User: What surface does this minibinder cover on its target, a DUF4783 domain-containing protein from a Saprospiraceae bacterium?

Target: MRLPLIVVLSIFGLSAQTQGFSNFLDLMRKSDLNSMAEMMDQRMQYCFNDQIEIADKSVVIKALKAFLDRNVPKSIQPVHKGNSKGDDSSFTIATMESLNGRKYRIYLYGEAVHSKFLIKELRIDPL

Starting binder: NNEEKKEKFIKKMSIKLQKEFLPLLKKFEENGITIEYLGETDDDDEEFESEVRTAMDGMMRILRKALQ

A model of the two together, with the target as the first chain:
């Protein structure tokens, strides 16, 4: 009884953090905006054109939809990941190539909030 | 393997960029914060400097949270 419970809790905590960024990037590759919204904090910091804004996730999702409509992902590859001690916060940097030939840097920052990992910051820069 | 990729990443930086990056990396590591250097793209110089500065932003963001 003790050993299975401890193992499950440990695996769940570590898996939730790692799976959060990988899952979000997978959803972005598929343009699955509804599922992406479920992984976002209610208020987010975002930046798509050098202008940093804080807005409700519905605003960010609309902007992200417009971006992905114009830039259908061909590939998204992570290049750096950083994690705090205890996995309370993390970032991921990825390179995206669009079918239209344009390349972008994607920056994601998220935090664990009540055992759920939420994306709080999204930045997309042209390369 | 990650140490090898880290060394390659740092060595590609200009001296000026290293002077900004290395103190931050040291503080990051002293606080038990981990970084994976995946090293999958070969960027030009401006794209690479932008990549390093984005990584520094992420590192600073994690440190800011840790200091709350």
């Amino acid at each position: 009884m003790r050993l299975p419970l401890i193992v499950v809790l440990s695996i769940f905590g570590l898996s939730a953090q790692t799976q959060g960024f990988s899952n979000f990037l997978d959803l972005m590759r598929k343009s699955d905006l509804n599922s992406m919204a479920e992984m976002m904090d209610q208020r987010m910091q975002y930046c798509f054109n050098d202008q940093i804004e804080i807005a409700d996730k519905s605003v960010v999702i609309k902007a992200l939809k417009a971006f992905l409509d114009r830039n259908v992902p061909k590939s998204i590859q992570p290049v750096h990941k950083g994690n705090s001690k205890g996995d309370d916060s993390s970032f991921t940097i990825a390179t995206m190539e669009s079918l239209n030939g344009r390349k972008y840097r994607i920056y994601l920052y998220g935090e664990a909030v009540h055992s759920k990992f939420l994306i709080k910051e999204l930045r997309i820069d042209p390369l | 393997n990650n140490e090898e990729k880290k060394e390659k990443f740092i060595k590609k930086m200009s001296i000026k960029l290293q002077k900004e990056f290395l103190p931050l990396l040291k503080k990051f590591e002293e606080n038990g914060i981990t970084i994976e250097y995946l090293g999958e793209t070969d960027d030009d110089d401006e794209e690479f400097e932008s990549e390093v500065r984005t990584a520094m932003d992420g590192m600073m963001r994690i440190l800011r949270k840790a200091l709350q």

Advisor: It covers one face and edge of a β-sheet. A binder strand and its adjoining loop pair with the target's backbone at Val79, Lys81 and Asn83. The binder's C-terminal helix lies across the target's Phe91, Ile93 and Tyr107, reaching charged Arg105, Glu111, Glu121 and Arg123. All structures and outcomes here are predictions, with no measured affinities behind them.

User: I'll name mutations in the binder and the target residues they touch. What about glutamate 51 to glycine? This helix residue hydrogen-bonds to His80 and packs against it and Arg105.

Advisor: That is a predicted loss. Glycine only grazes Ile93 and Arg105, giving up the His80 bond, and its flexibility may also weaken the helix.

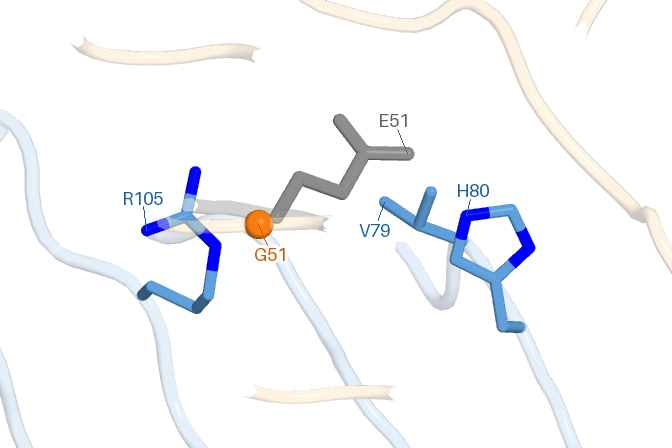
Glutamate 51 to glycine near Val79, His80 and Arg105, with old side chains gray, new ones orange and target residues blue. Only one of the repeated predictions is pictured each time, with dashes for its possible hydrogen bonds; some don't hold up in repeat predictions, and the text doesn't count them.

User: Leucine 38 to valine, with arginine 61 to tryptophan? Leu38 lies against Pro78, Val79 and Lys81. Arg61 hydrogen-bonds to Tyr109 and forms salt bridges with Glu111 and Glu121.

Advisor: The predicted loss is large, with no reliable pose. Tryptophan cannot replace those salt bridges and valine has less reach, so either could be responsible.

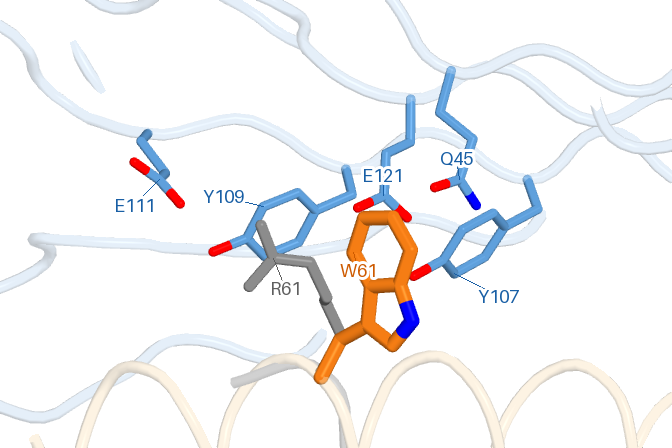
Arginine 61 to tryptophan, overlaid on the parent pose near Tyr109, Glu111 and Glu121.

User: Tyrosine 37 to isoleucine, leucine 38 to phenylalanine, serine 50 to aspartate and arginine 61 to serine? Tyr37 brushes Val79 and His80, and Ser50 hydrogen-bonds to Arg105.

Advisor: This variant is expected to be a much weaker binder. Ile37 and Phe38 both reach His80, but Asp50 hardly meets Arg105. Ser61 hydrogen-bonds to Tyr109 and Glu121 without offering a charge, so the missing salt bridges are a plausible cause.

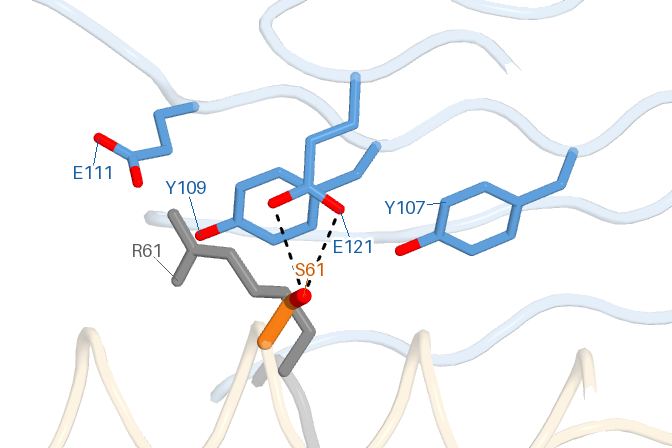
Arginine 61 to serine beside Tyr109, Glu111 and Glu121.

User: Isoleucine 35 to valine and aspartate 57 to glutamate? Ile35 skims Lys81 and Gly82, while Asp57 forms a salt bridge with Arg123.

Advisor: The pair is predicted to be harmless. Both are conservative: valine skims the same residues and glutamate keeps the bridge. The parent sequence stays.

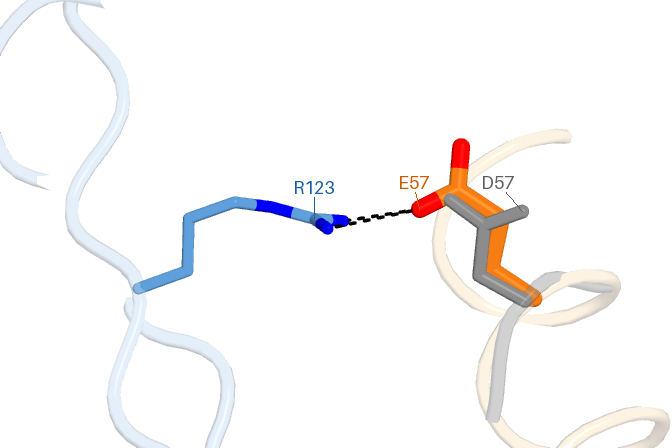
Aspartate 57 to glutamate beside Arg123.

User: Glycine 39 to tyrosine, in a loop that just reaches Val79?

Advisor: Predicted binding is essentially unchanged. Tyrosine rests on Gln77 and makes a backbone hydrogen bond with Val79, but these peripheral contacts apparently add little, and it is not kept.

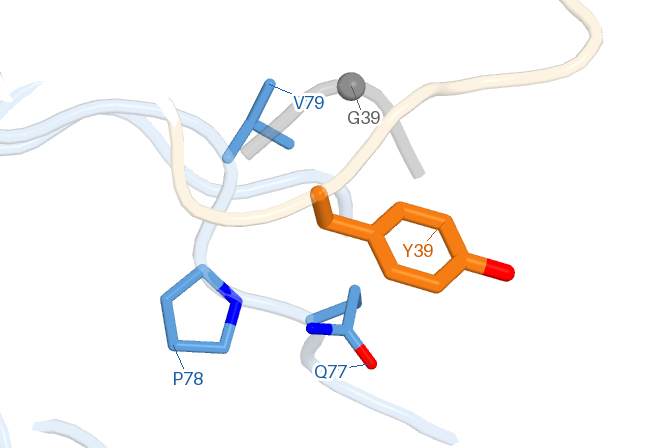
Glycine 39 to tyrosine near Gln77, Pro78 and Val79.

User: Serine 50 to glutamate and arginine 61 to methionine, at the contacts with Arg105 and the two target glutamates?

Advisor: They are predicted to destabilize the complex severely, leaving no dependable pose. Methionine is long but uncharged, which again suggests that the acidic patch needs a positive partner, though Glu50 could contribute.

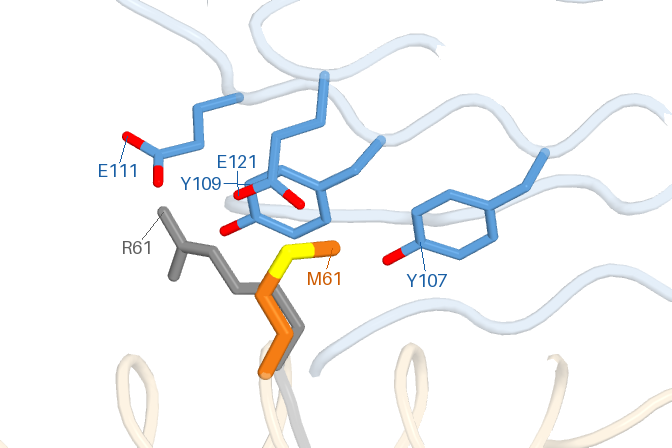
Arginine 61 to methionine, overlaid on the parent pose near Tyr109, Glu111 and Glu121.

User: Tyrosine 37 to phenylalanine alone, on the strand where it brushes Val79 and His80?

Advisor: This is a predicted gain and becomes the parent sequence. The ring now packs against His80. Shedding the hydroxyl probably lets it settle closer without burying a polar group.

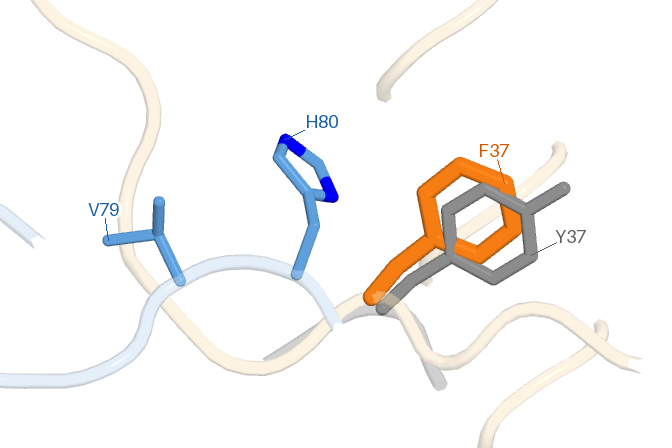
Tyrosine 37 to phenylalanine beside Val79 and His80.

User: Glutamate 51 to asparagine, where the glutamate still bonds to His80?

Advisor: Expect a much weaker binder. The shorter, neutral side chain hydrogen-bonds to Arg105 instead, and the binder's Phe37 also leaves His80. Glutamate's reach and charge seem to hold this region together.

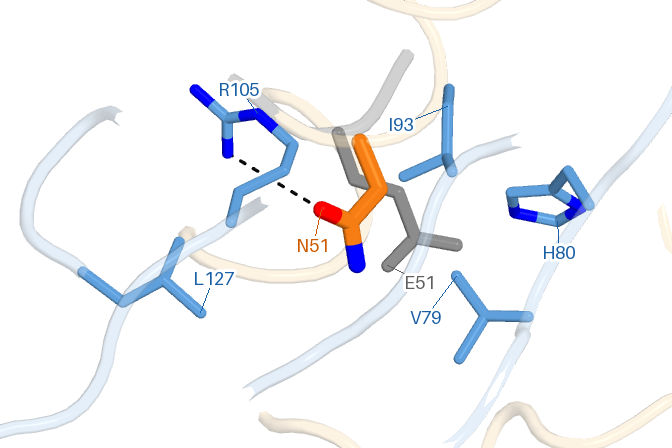
Glutamate 51 to asparagine near His80, Ile93 and Arg105.

User: Glycine 32 to glutamate with glutamate 51 to tyrosine? Gly32 sits in a loop, lightly touching Asn83, Ser84 and Lys85.

Advisor: The combination is predicted to be harmful. Glu32 only grazes Lys85. Tyr51 hydrogen-bonds to His80 and Val79 and packs widely, but the binder's Leu38 loses its backbone bond to Val79. The bulky ring may disturb strand pairing, or the loop may need glycine.

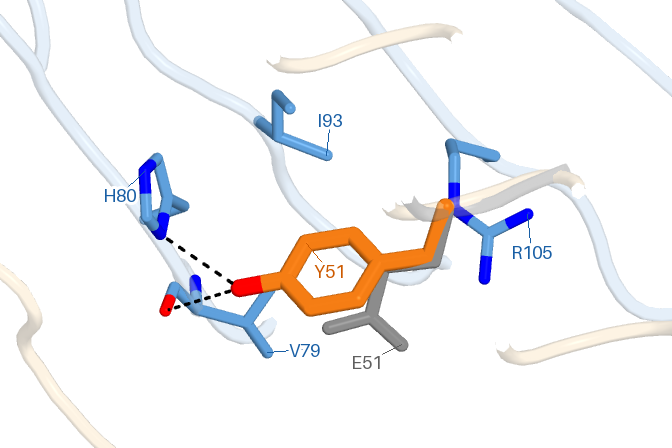
Glutamate 51 to tyrosine among Val79, His80, Ile93 and Arg105.

User: Glutamate 47 to alanine and alanine 55 to leucine? Glu47 lies on Leu127 and bonds to Arg105 through its backbone. Ala55 scarcely reaches Phe91 and Ile93.

Advisor: Together they are predicted to stabilize the complex, and both enter the parent sequence. Ala47 loses Leu127 but keeps the backbone bond. Leu55 packs against His80, Phe91 and Ile93, plausibly filling a hydrophobic gap, though its share is not isolated.

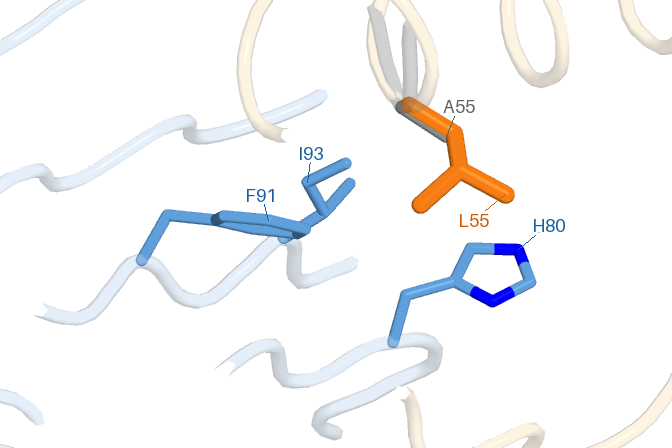
Alanine 55 to leucine against His80, Phe91 and Ile93.

User: Lysine 16 to glutamate, isoleucine 33 to alanine, glycine 39 to glutamine and serine 50 to glutamate? Lys16 has no lasting target contact, Ile33 rests on Ser84, Gly39 skims Pro78, and Ser50 bonds to Arg105.

Advisor: The result is a predicted gain, so all four carry forward. The new side chains touch the target lightly at most, although the binder's Thr41 now packs against Val79. These contacts don't readily explain the gain. Glu50 is tolerated here, which points to Met61 in the earlier pairing.

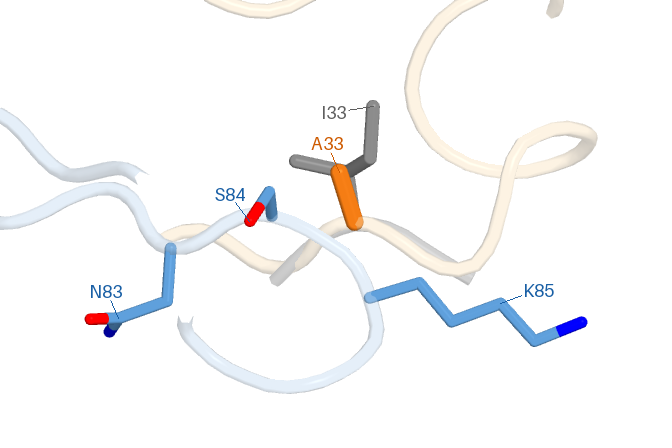
Isoleucine 33 to alanine beside Asn83, Ser84 and Lys85.

User: Glycine 32 to asparagine, phenylalanine 37 to lysine, glutamate 51 to lysine and lysine 65 to glutamate? Gly32 is near Lys85, Phe37 and Glu51 contact His80, and Lys65 forms a salt bridge with Glu111.

Advisor: A large predicted loss follows, and no convincing pose emerges. Both His80 partners become positive and an acid would face Glu111, so several causes are possible.

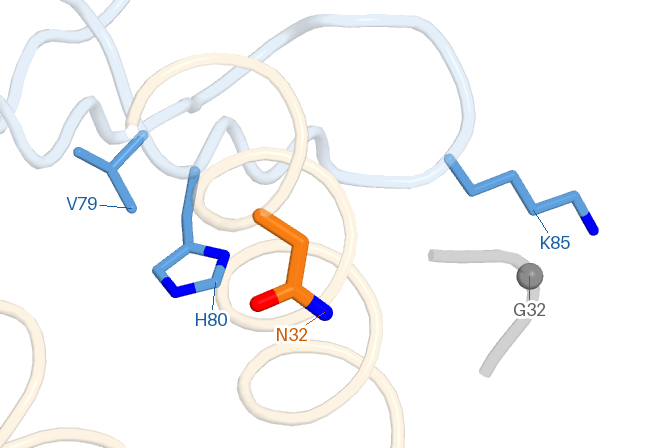
Glycine 32 to asparagine, overlaid on the parent pose, with Val79, His80 and Lys85.

User: Aspartate 43 to glutamate and aspartate 57 to isoleucine? Asp43 brushes Arg105 and Leu127 from a loop, and Asp57 pairs with Arg123.

Advisor: The predicted effect is neutral, and neither is kept. Glu43 gains a salt bridge with Arg105, while Ile57 trades its bridge for packing on Tyr107. The changes may cancel, or both may matter little.

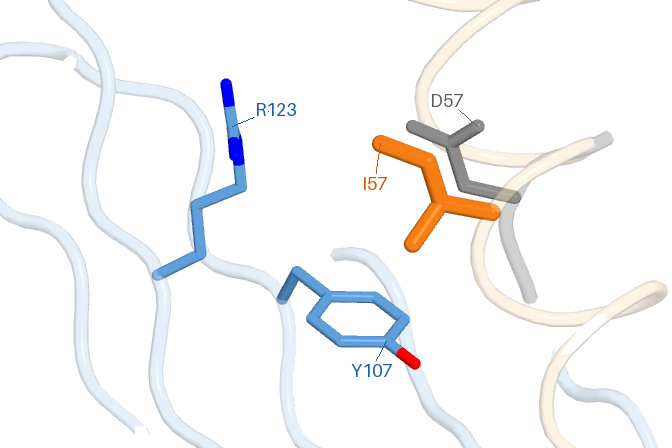
Aspartate 57 to isoleucine near Tyr107 and Arg123.

User: Isoleucine 35 to valine, glycine 58 to asparagine, arginine 61 to glutamate and lysine 65 to glutamate? Ile35 skims Lys81 and Gly82, Gly58 skims Phe91 and Tyr107, and the basic pair binds Glu111 and Glu121.

Advisor: This set is predicted to be very harmful. Val35 changes little and Asn58 hydrogen-bonds to Tyr107, but Glu61 now sits near Glu121 and Glu65 near Glu111. Repulsion replacing salt bridges is the likeliest explanation.

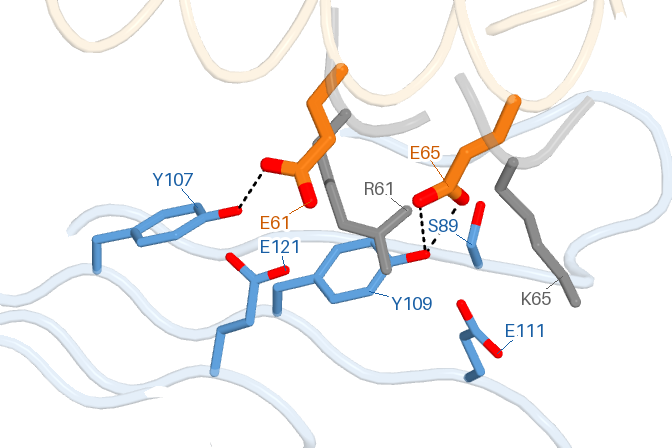
Arginine 61 to glutamate and lysine 65 to glutamate near Tyr109, Glu111 and Glu121.

User: Glycine 32 to aspartate, by Ser84 and Lys85, with leucine 55 to isoleucine, on His80, Phe91 and Ile93?

Advisor: These are predicted to destabilize the complex greatly, with no trustworthy pose. The loop may need a backbone shape that glycine adopts easily, or β-branched isoleucine may fit the helix poorly.

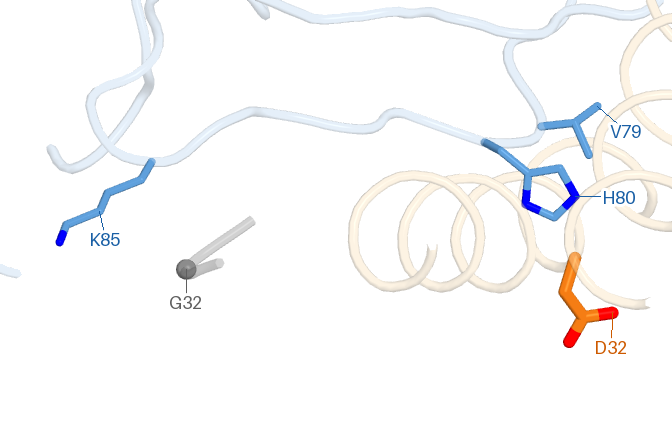
Glycine 32 to aspartate, overlaid on the parent pose, with Val79, His80 and Lys85.

User: Phenylalanine 28 to tyrosine, aspartate 43 to glutamate, leucine 55 to alanine and aspartate 57 to serine? Phe28 grazes Asn83 and Phe91, Asp43 grazes Arg105, Leu55 covers the hydrophobic patch, and Asp57 pairs with Arg123.

Advisor: Predicted binding holds about level, so the parent sequence stays. Tyr28 remains marginal, Ala55 loses its packing and Ser57 loses the salt bridge. Glu43 pairs with Arg105 and the binder's Ile35 reaches Phe91, perhaps compensating. Neither Leu55 nor Asp57 appears indispensable.

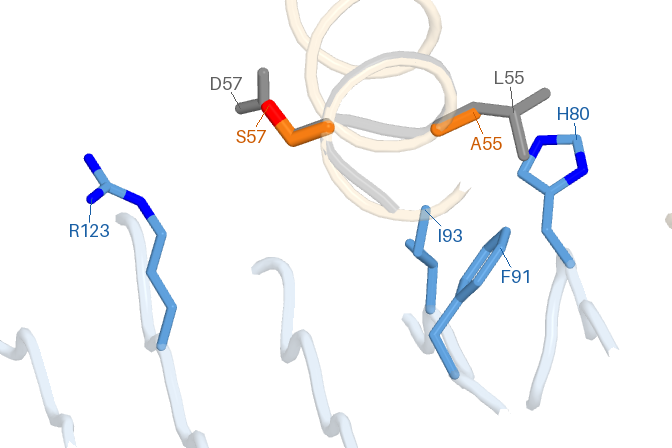
Leucine 55 to alanine and aspartate 57 to serine near His80, Phe91, Ile93 and Arg123.

User: Phenylalanine 9 to alanine, phenylalanine 28 to valine, asparagine 31 to valine and glycine 32 to asparagine? Phe9 packs against His80, Phe28 grazes Phe91, and the other two lie by Lys85.

Advisor: The variant is expected to be a far weaker binder and has no credible pose. Removing two aromatic rings could undermine the binder's core as well as its hold on His80, and the loop glycine is gone too.

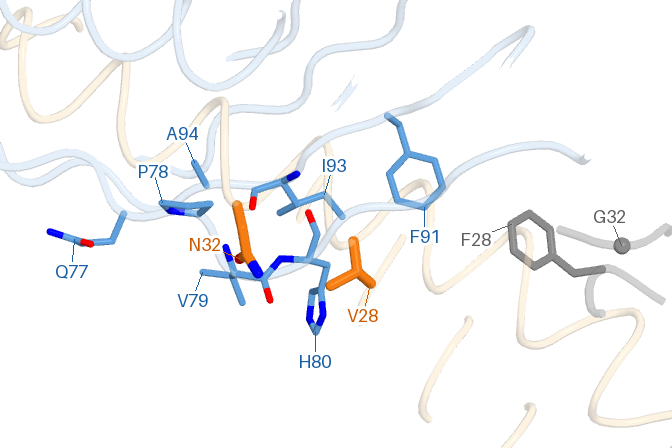
Phenylalanine 28 to valine and glycine 32 to asparagine, overlaid on the parent pose, with His80, Phe91 and Ile93.

User: Alanine 33 to valine, where alanine lightly touches Asn83, Ser84 and Lys85?

Advisor: That brings a predicted loss, even though valine packs against Asn83. The contacts don't explain it, but a branched side chain may suit this loop less well, consistent with the gain when Ile33 was among the residues replaced.

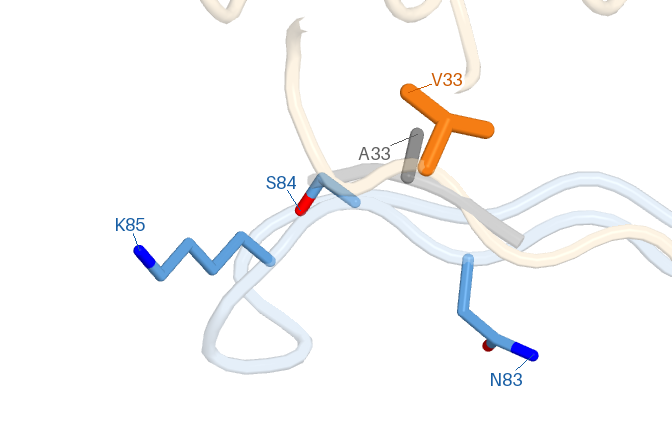
Alanine 33 to valine beside Asn83, Ser84 and Lys85.

User: Which design is best overall, and what does this target want?

Advisor: The best is the current parent sequence: NNEEKKEKFIKKMSIELQKEFLPLLKKFEENGATIEFLQETDDDDEAFEEEVRTLMDGMMRILRKALQ

It carries Glu16, Ala33, Phe37, Gln39, Ala47, Glu50 and Leu55. It is expected to be a much stronger binder than the start, and its interface is modelled with confidence.

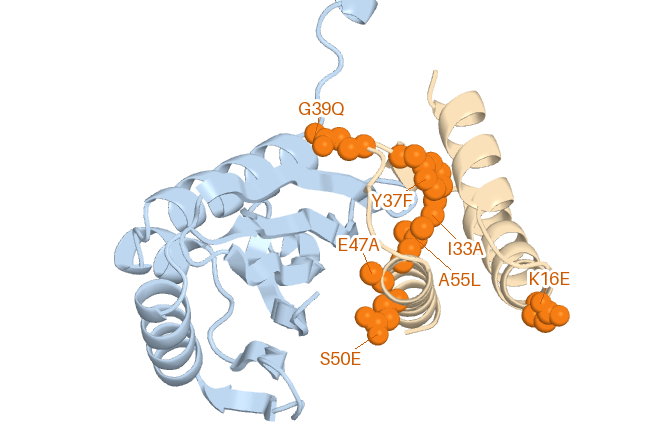
The final complex, with the target pale blue, the binder pale orange and side chains that differ from the start as orange spheres.

The predictions favor backbone pairing from binder positions 34, 36 and 38 to the target's sheet edge. Around the target's His80, they favor phenylalanine at 37 and glutamate at 51, alongside the original Phe9. The binder's Thr54, Leu55, Met59 and Ile62 cover the patch around the target's Phe91 and Ile93, though alanine can serve at 55. Positive side chains at 61 and 65 suit the target's Glu111 and Glu121, while binder positions 39 and 57 are permissive.

The predictions argue against replacing Glu51, removing the positive charge at 61, placing acids opposite the target's acidic patch, or enlarging Ala33. They also favor keeping the binder's Gly32, although it never changes alone.